Designing a minibinder for a DUF3297 family protein

The target is a DUF3297 family protein from Pseudoduganella.

Target sequence: MNDTTQRPELPDHLSTDPRSSFHVPAVFEHDIGILFNDKERFDVSEYCISEGWIKVPAGKSLDRKGQPMLIKLKGKVEAFYK

Starting binder sequence: SKRKRRLVELQLEFVAEVMEKNYAKSEKQAKEYKKAAKDLLNQIEVEPEIDYEILMSEEFFVFLGEIVANQADVKIDENIFKKAYKEFMKWVNQ

Here is the predicted structure of the unmutated complex.
């Protein structure tokens, strides 16, 4: 049996949050790498390539709703399948 | 806000000094740590939802240290930054 799950093109804007409109379940069936300013990061919760930012959790900090506090970092973003 | 950004700047200056003290083997590496901290200051966008309680937390300080270290290709001991946070808070509260 061939593994025929096709890998969709990585979107410009992607979120790991299943509740986000930018969540694409098919992408997460595969391993993804993110480069921020030419260096791989492993803590990226959301990215937007065209706008040039990533969002990462600020350690274990929570917002007022009890969800992980995300910090936006502006810079060059590249995404790839591993 | 200008006050929140200044707070992050002070923390990053302290992080860079901690990294110099604990990890730098040369003046070149110390300058690389300072550059990584300045780069992070220019990259970080402090959203209005991030209040002073969060910005002054140990978790946020350690987070800044981890990002600066990652940009400088340094593996850090989290406990060094937890101790550094206590010293930073003493300094700020004097």
């Amino acid at each position: 049996m061939n593994d025929t799950t096709q890998r969709p093109e990585l979107p410009d804007h992607l979120s790991t949050d299943p509740r986000s409109s930018f969540h694409v379940p098919a992408v997460f069936e595969h391993d993804i790498g993110i480069l921020f300013n030419d260096k791989e990061r492993f803590d990226v919760s959301e990215y937007c390539i065209s706008e040039g930012w990533i969002k990462v959790p600020a350690g274990k900090s929570l917002d007022r709703k009890g969800q992980p506090m995300l910090i936006k970092l502006k810079g060059k973003v590249e995404a790839f399948y591993k | 806000s200008k006050r929140k950004r200044r707070l992050v700047e002070l923390q990053l200056e302290f992080v860079a000094e901690v990294m110099e003290k604990n990890y730098a083997k040369s003046e070149k590496q110390a300058k690389e740590y300072k550059k990584a901290a300045k780069d992070l200051l220019n990259q970080i966008e402090v959203e209005p939802e991030i209040d002073y309680e969060i910005l002054m937390s140990e978790e946020f300080f350690v987070f800044l240290g981890e990002i600066v270290a990652n940009q400088a290709d340094v593996k850090i001991d989290e406990n060094i930054f937890k101790k550094a946070y206590k010293e930073f808070m003493k300094w700020v509260n004097q």

All structures and binding outcomes here are computed, not measured.

Round 1. What verdict would you give p.Ile67Leu against the starting design, our first template?

Prediction: Favourable; binding goes up. Either side chain at this helix 4 position only grazes target Arg41 and Leu73. Binder Asn70 gains a hydrogen bond to target Arg41, while some packing on target Ile71 and Pro57 is lost, so the benefit may be indirect. Leu67 joins the template.

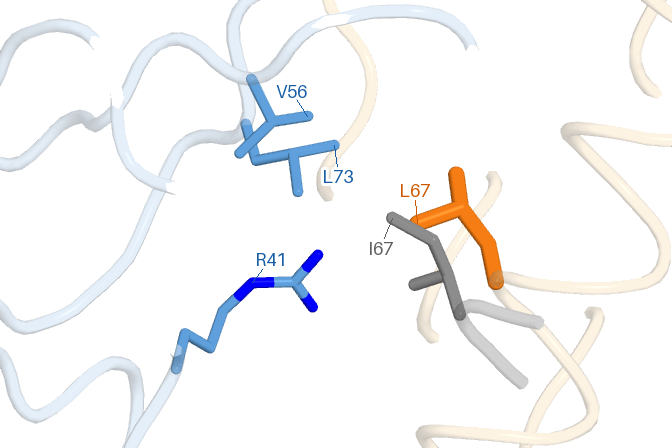
Binder p.Ile67Leu near target Arg41, Val56 and Leu73, with the old side chain gray, the new one orange and target residues blue. Here and below, any dashes link polar atoms that lie close in one sampled model; the text goes by what most predictions agree on, which may be fewer bonds.

Round 2. Should we expect p.Glu47Asp to leave binding intact, or alter it?

Prediction: Alter it, for the better. In this binder loop, glutamate brushes target Lys72, whereas the shorter aspartate has no steady partner. Binder Phe60 and Phe63 gain packing on target Met69 and Gly59 respectively, which may account for the improvement. The change is kept.

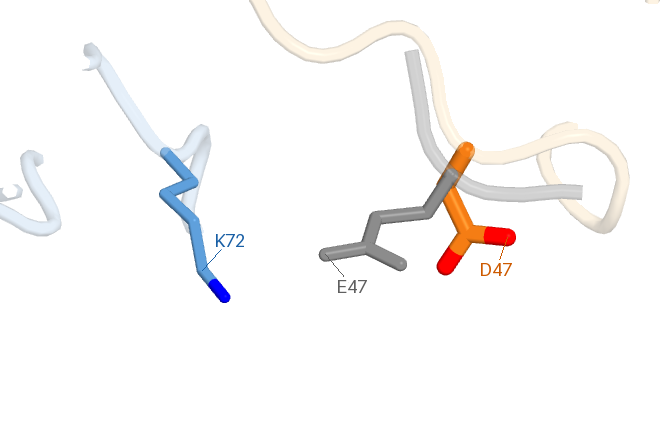
Binder p.Glu47Asp beside target Lys72.

Round 3. Would swapping the template for the p.Glu59Asn variant improve binding?

Prediction: Yes, an improvement. On binder helix 4, glutamate rests against target Lys60 and Ser61, and the neutral asparagine against Lys60 alone. These contacts do not explain the gain. Asn59 is carried forward.

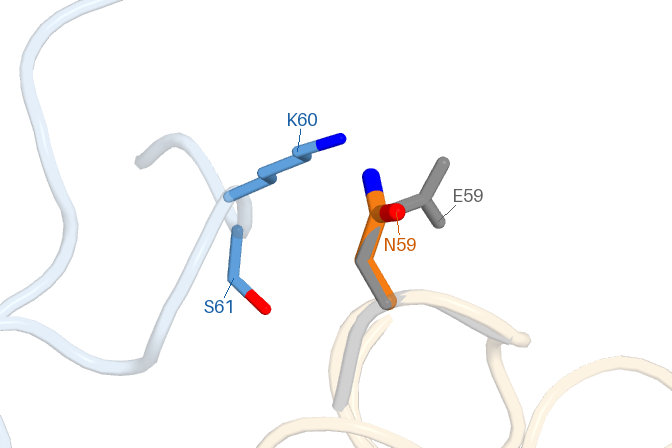
Binder p.Glu59Asn with target Lys60 and Ser61.

Round 4. Where does p.Ile54Gln stand relative to the template?

Prediction: Level with it. On binder helix 3, glutamine preserves isoleucine's packing against target Met69, and its amide adds a hydrogen bond to the backbone of target Leu62. Binder Asn59 and Phe60 gain contacts with target Ser61, but binder Asn70 loses its bond to target Arg41, so the effects may cancel. The template stays.

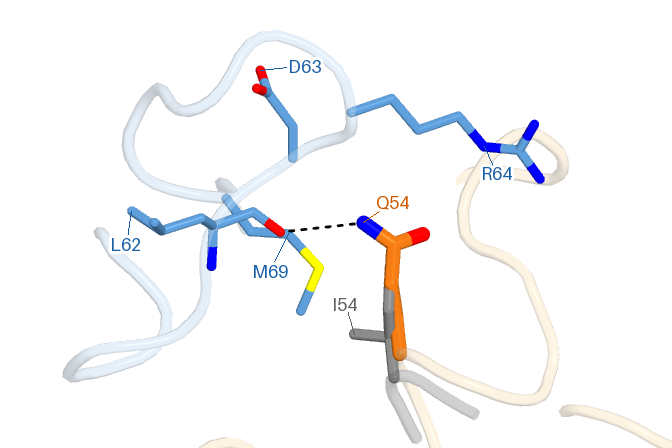
Binder p.Ile54Gln with target Leu62, Asp63, Arg64 and Met69.

Round 5. Is binding stronger or weaker with p.Gln43Leu + p.Phe60Ser + p.Asn70Gln + p.Lys82Tyr?

Prediction: Far weaker. Binder position 43, in helix 2, keeps its backbone hydrogen bond with target Lys74 but stops packing against target Phe36. In helix 4, Ser60 hydrogen-bonds to target Ser61 but gives up the phenyl ring's contacts with target Ala58, Met69 and Ile71. Binder Gln70 retains the bond to target Arg41 and drops the one to Lys39. In helix 5, Tyr82 skims target Lys60, replacing a like charge.

Salt bridges from binder Asp73 and Glu78 to target Lys39 and Lys60 also disappear. Losing the ring's hydrophobic packing is a plausible cause, but no single change can be blamed. None is kept.

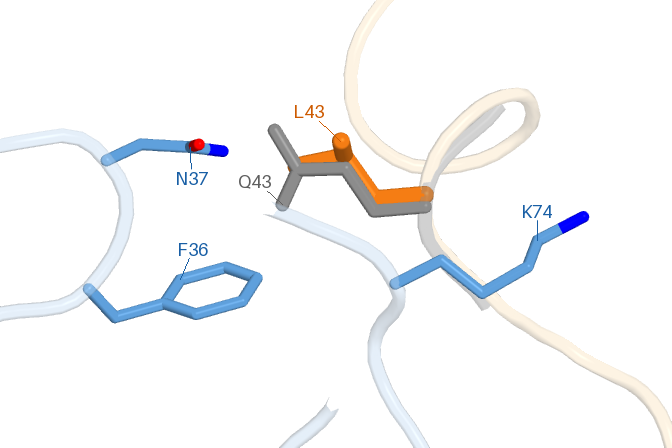
Binder p.Gln43Leu with target Phe36, Asn37 and Lys74.

Round 6. True or false: the p.Glu66Asp variant and the template bind about equally?

Prediction: True. Neither acid at this helix 4 position makes steady contact with the target, which probably makes its length unimportant. The binder keeps Glu66.

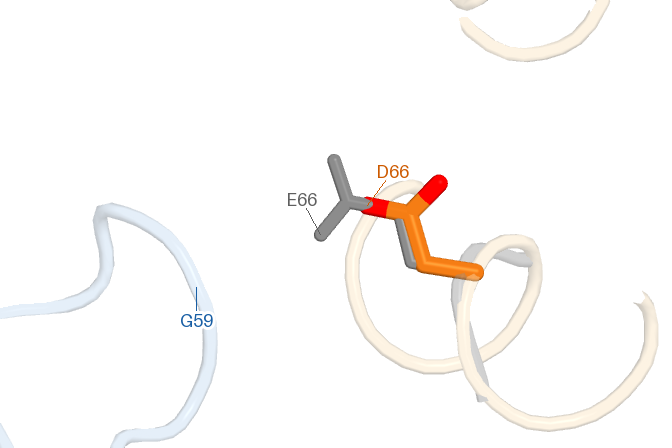
Binder p.Glu66Asp near target Gly59.

Round 7. What is your verdict on p.Asp51Glu?

Prediction: Neutral; binding is flat. Aspartate in this binder loop forms a salt bridge with target Arg64, which the longer glutamate only brushes. The bridge appears dispensable, and the template is unchanged.

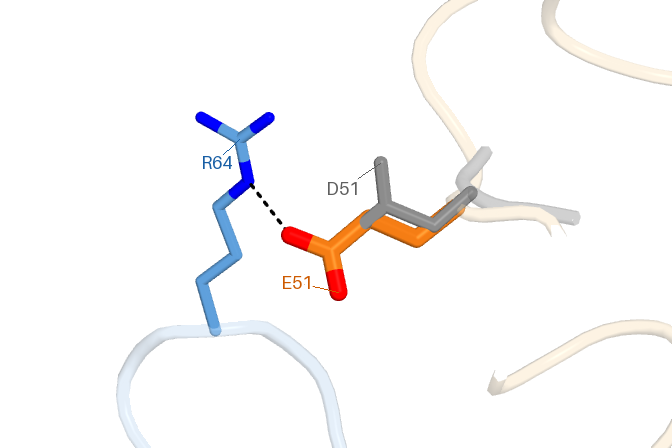
Binder p.Asp51Glu beside target Arg64.

Round 8. Will p.Lys82Asp leave binding intact, or shift it?

Prediction: Leave it intact. The change removes a positive charge near target Lys60, but aspartate finds no lasting partner. Binder Glu78 loses its salt bridge to that lysine, and binder Asn70 its bond to target Arg41, perhaps offsetting any relief from repulsion. The binder keeps Lys82.

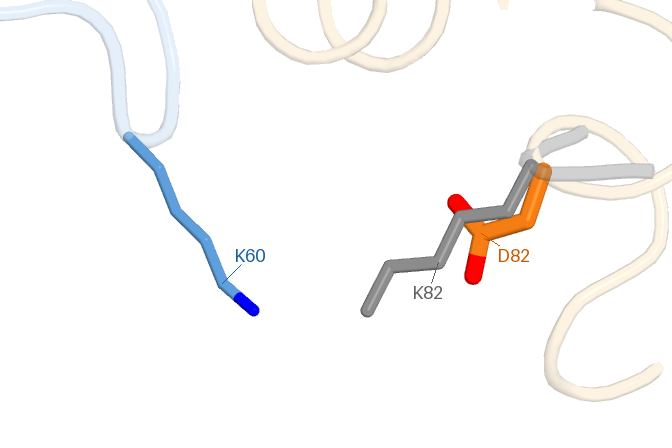
Binder p.Lys82Asp near target Lys60.

Round 9. Would adopting p.Leu7Ala + p.Asp47Glu + p.Ile54Gln + p.Asn70Glu improve on the template?

Prediction: Yes, binding improves. Binder position 7, in helix 1, has no steady target contact before or after. The restored Glu47 forms salt bridges with target Lys55 and Lys72, which aspartate lacked, although binder Glu45 loses its own bridge to Lys72. Binder Gln54 again adds a bond to the target's Leu62 backbone while resting on Met69. Binder Glu70 trades hydrogen bonds with target Lys39 and Arg41 for a salt bridge to Arg41.

Elsewhere, binder Asn59 gains a bond to the target's Lys60 backbone, and binder Asp73 loses its bridge to target Lys39. Better pairing with the target's positive charges may help, but the credit cannot be assigned: on earlier templates, Gln54 alone is neutral and Glu47 trails aspartate. All four changes enter the template.

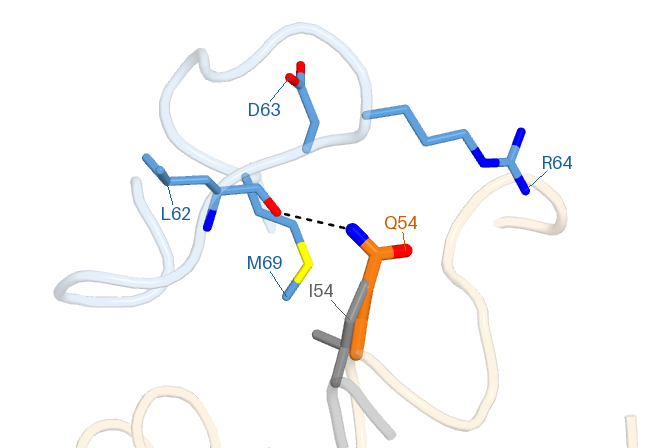
Binder p.Ile54Gln with target Leu62, Asp63, Arg64 and Met69.

Round 10. Where would you place p.Glu49Asp relative to the template?

Prediction: Level with it. Glutamate in this binder loop hardly reaches target Arg64, and aspartate has no steady contact, so there seems little to lose. The change is not adopted.

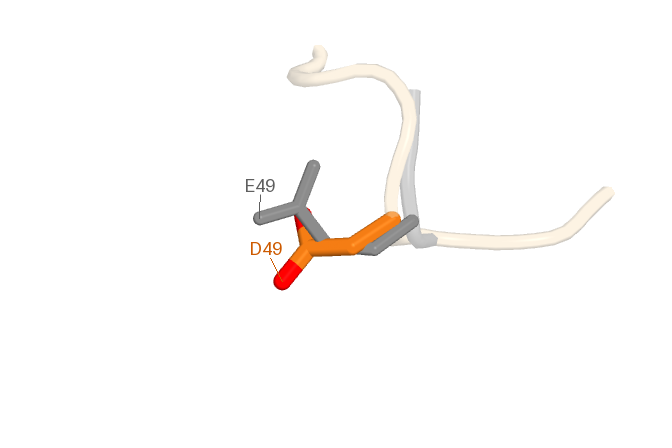
Binder p.Glu49Asp, with no target residue close enough to draw.

Round 11. Which word fits binding after p.Phe63Leu: stronger or weaker?

Prediction: Weaker, by a wide margin. From binder helix 4, phenylalanine covers target Val56, Ala58, Gly59 and Ile71, whereas leucine reaches only Ala58. Binder Asn59 also loses its contacts with target Lys60 and Ser61. Leucine is hydrophobic but apparently too small to span this patch. The binder keeps Phe63.

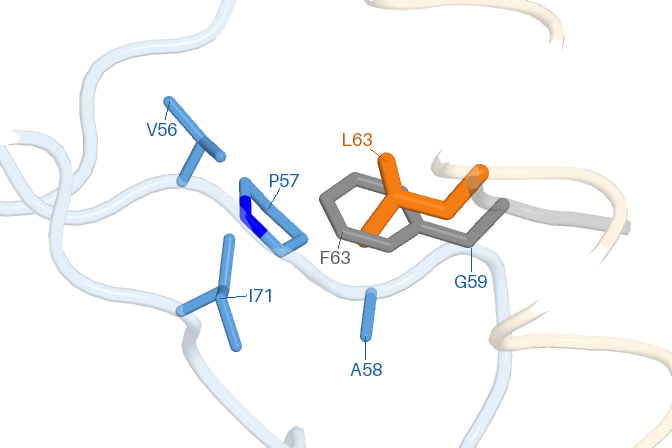
Binder p.Phe63Leu with target Val56, Pro57, Ala58, Gly59 and Ile71.

Round 12. Claim: the p.Glu78Arg variant binds about as well as the template. True or false?

Prediction: True. On binder helix 5, a salt bridge to target Lys60 gives way to a like charge, while binder Lys82 no longer sits close to that lysine. As in round 8, charge pairing here seems to matter little. The template stays.

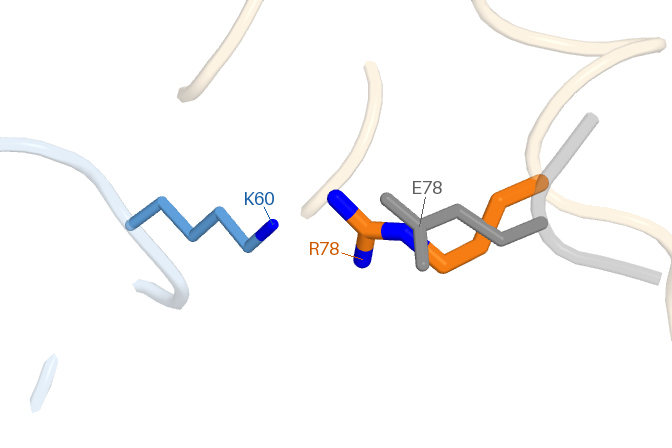
Binder p.Glu78Arg beside target Lys60.

Round 13. What verdict does p.Asp51Ile earn?

Prediction: Neutral; binding holds steady. Uncharged isoleucine cannot keep the loop's salt bridge and merely grazes target Arg64, while binder Glu45 regains its bridge to target Lys72. The Arg64 pairing again looks optional. The change is set aside.

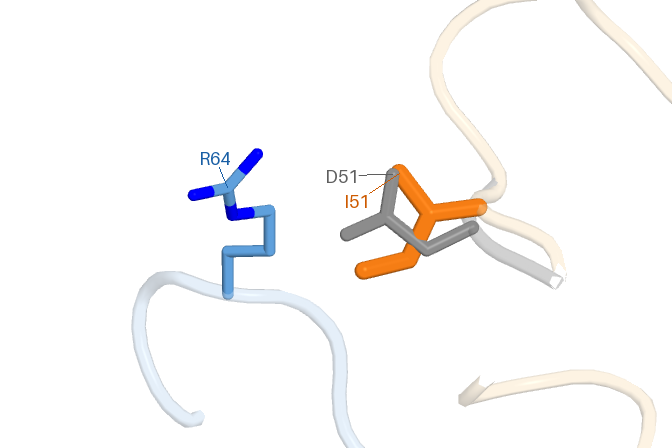
Binder p.Asp51Ile beside target Arg64.

Round 14. Do you expect p.Glu49Trp to preserve binding, or alter it?

Prediction: Preserve it. The binder loop exchanges a glancing contact with target Arg64 for one with target Lys55, and binder Glu45 again pairs with target Lys72. The large ring seems to find no surface to settle on, and it is not kept.

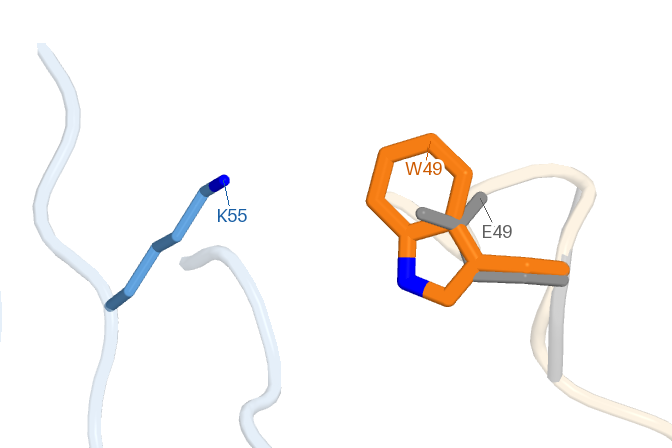
Binder p.Glu49Trp near target Lys55.

Round 15. Would switching to the p.Phe63Trp variant improve binding?

Prediction: No, it is a lateral move. Tryptophan covers the same target residues as phenylalanine: Val56, Ala58, Gly59 and Ile71. Together with the leucine result, this suggests that the patch suits a broad aromatic face, with no reward for extra bulk. The template stays.

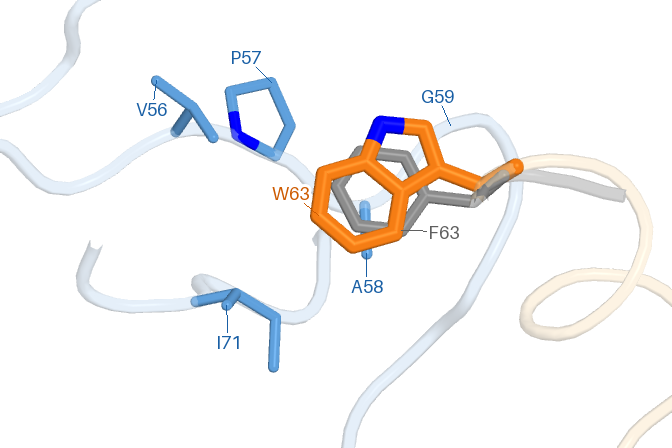
Binder p.Phe63Trp with target Val56, Pro57, Ala58, Gly59 and Ile71.

Round 16. Where does p.Gln54Tyr stand against the template?

Prediction: Behind it. Tyrosine still rests on target Met69 and now packs against and hydrogen-bonds to target Ser61, but the bond to the target's Leu62 backbone is gone. Binder Ile44 also loses contact with target Ile71, and binder Asn59 with target Lys60. Isoleucine manages without the Leu62 bond, so the ring's bulk is the likelier problem. The binder keeps Gln54.

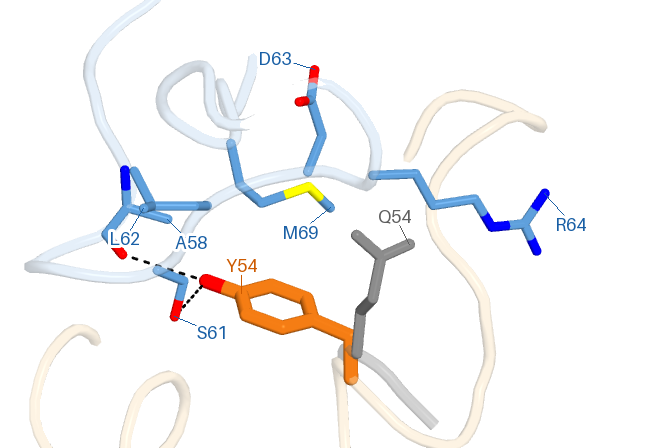
Binder p.Gln54Tyr with target Ala58, Ser61, Leu62, Asp63, Arg64 and Met69.

The best design overall is the template from round 9, predicted to bind far better than the start and modelled with a confident interface. It carries p.Leu7Ala + p.Ile54Gln + p.Glu59Asn + p.Ile67Leu + p.Asn70Glu, with position 47 back at its original glutamate.

Final binder sequence: SKRKRRAVELQLEFVAEVMEKNYAKSEKQAKEYKKAAKDLLNQIEVEPEIDYEQLMSENFFVFLGELVAEQADVKIDENIFKKAYKEFMKWVNQ

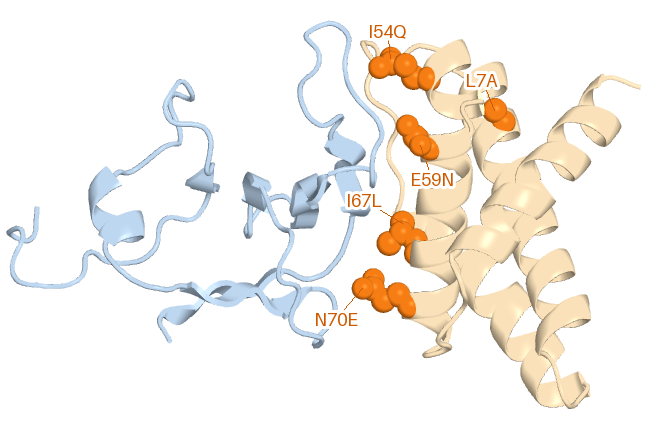
The final complex, with the target pale blue, the binder pale orange and side chains that differ from the start as orange spheres.

The predictions favor an aromatic side chain, phenylalanine or tryptophan, at binder position 63, lying across target Val56, Ala58, Gly59 and Ile71. Binder Phe60 extends this packing to target Met69, though it is never tested alone. Binder Ile44 and Ile50 add hydrophobic contacts, and the backbones of binder Gln43 and Glu45 hydrogen-bond with those of target Lys74 and Lys72.

Around this core, the predictions favor a binder with Asn59, Leu67 and either glutamine or isoleucine at 54. Binder Glu47, facing target Lys55 and Lys72, and binder Glu70, facing target Arg41, are supported only as part of a combination. Binder positions 49, 51, 66, 78 and 82 tolerate the single changes tried. The predictions argue against leucine at 63, tyrosine at 54 and, less certainly, a small polar residue at 60.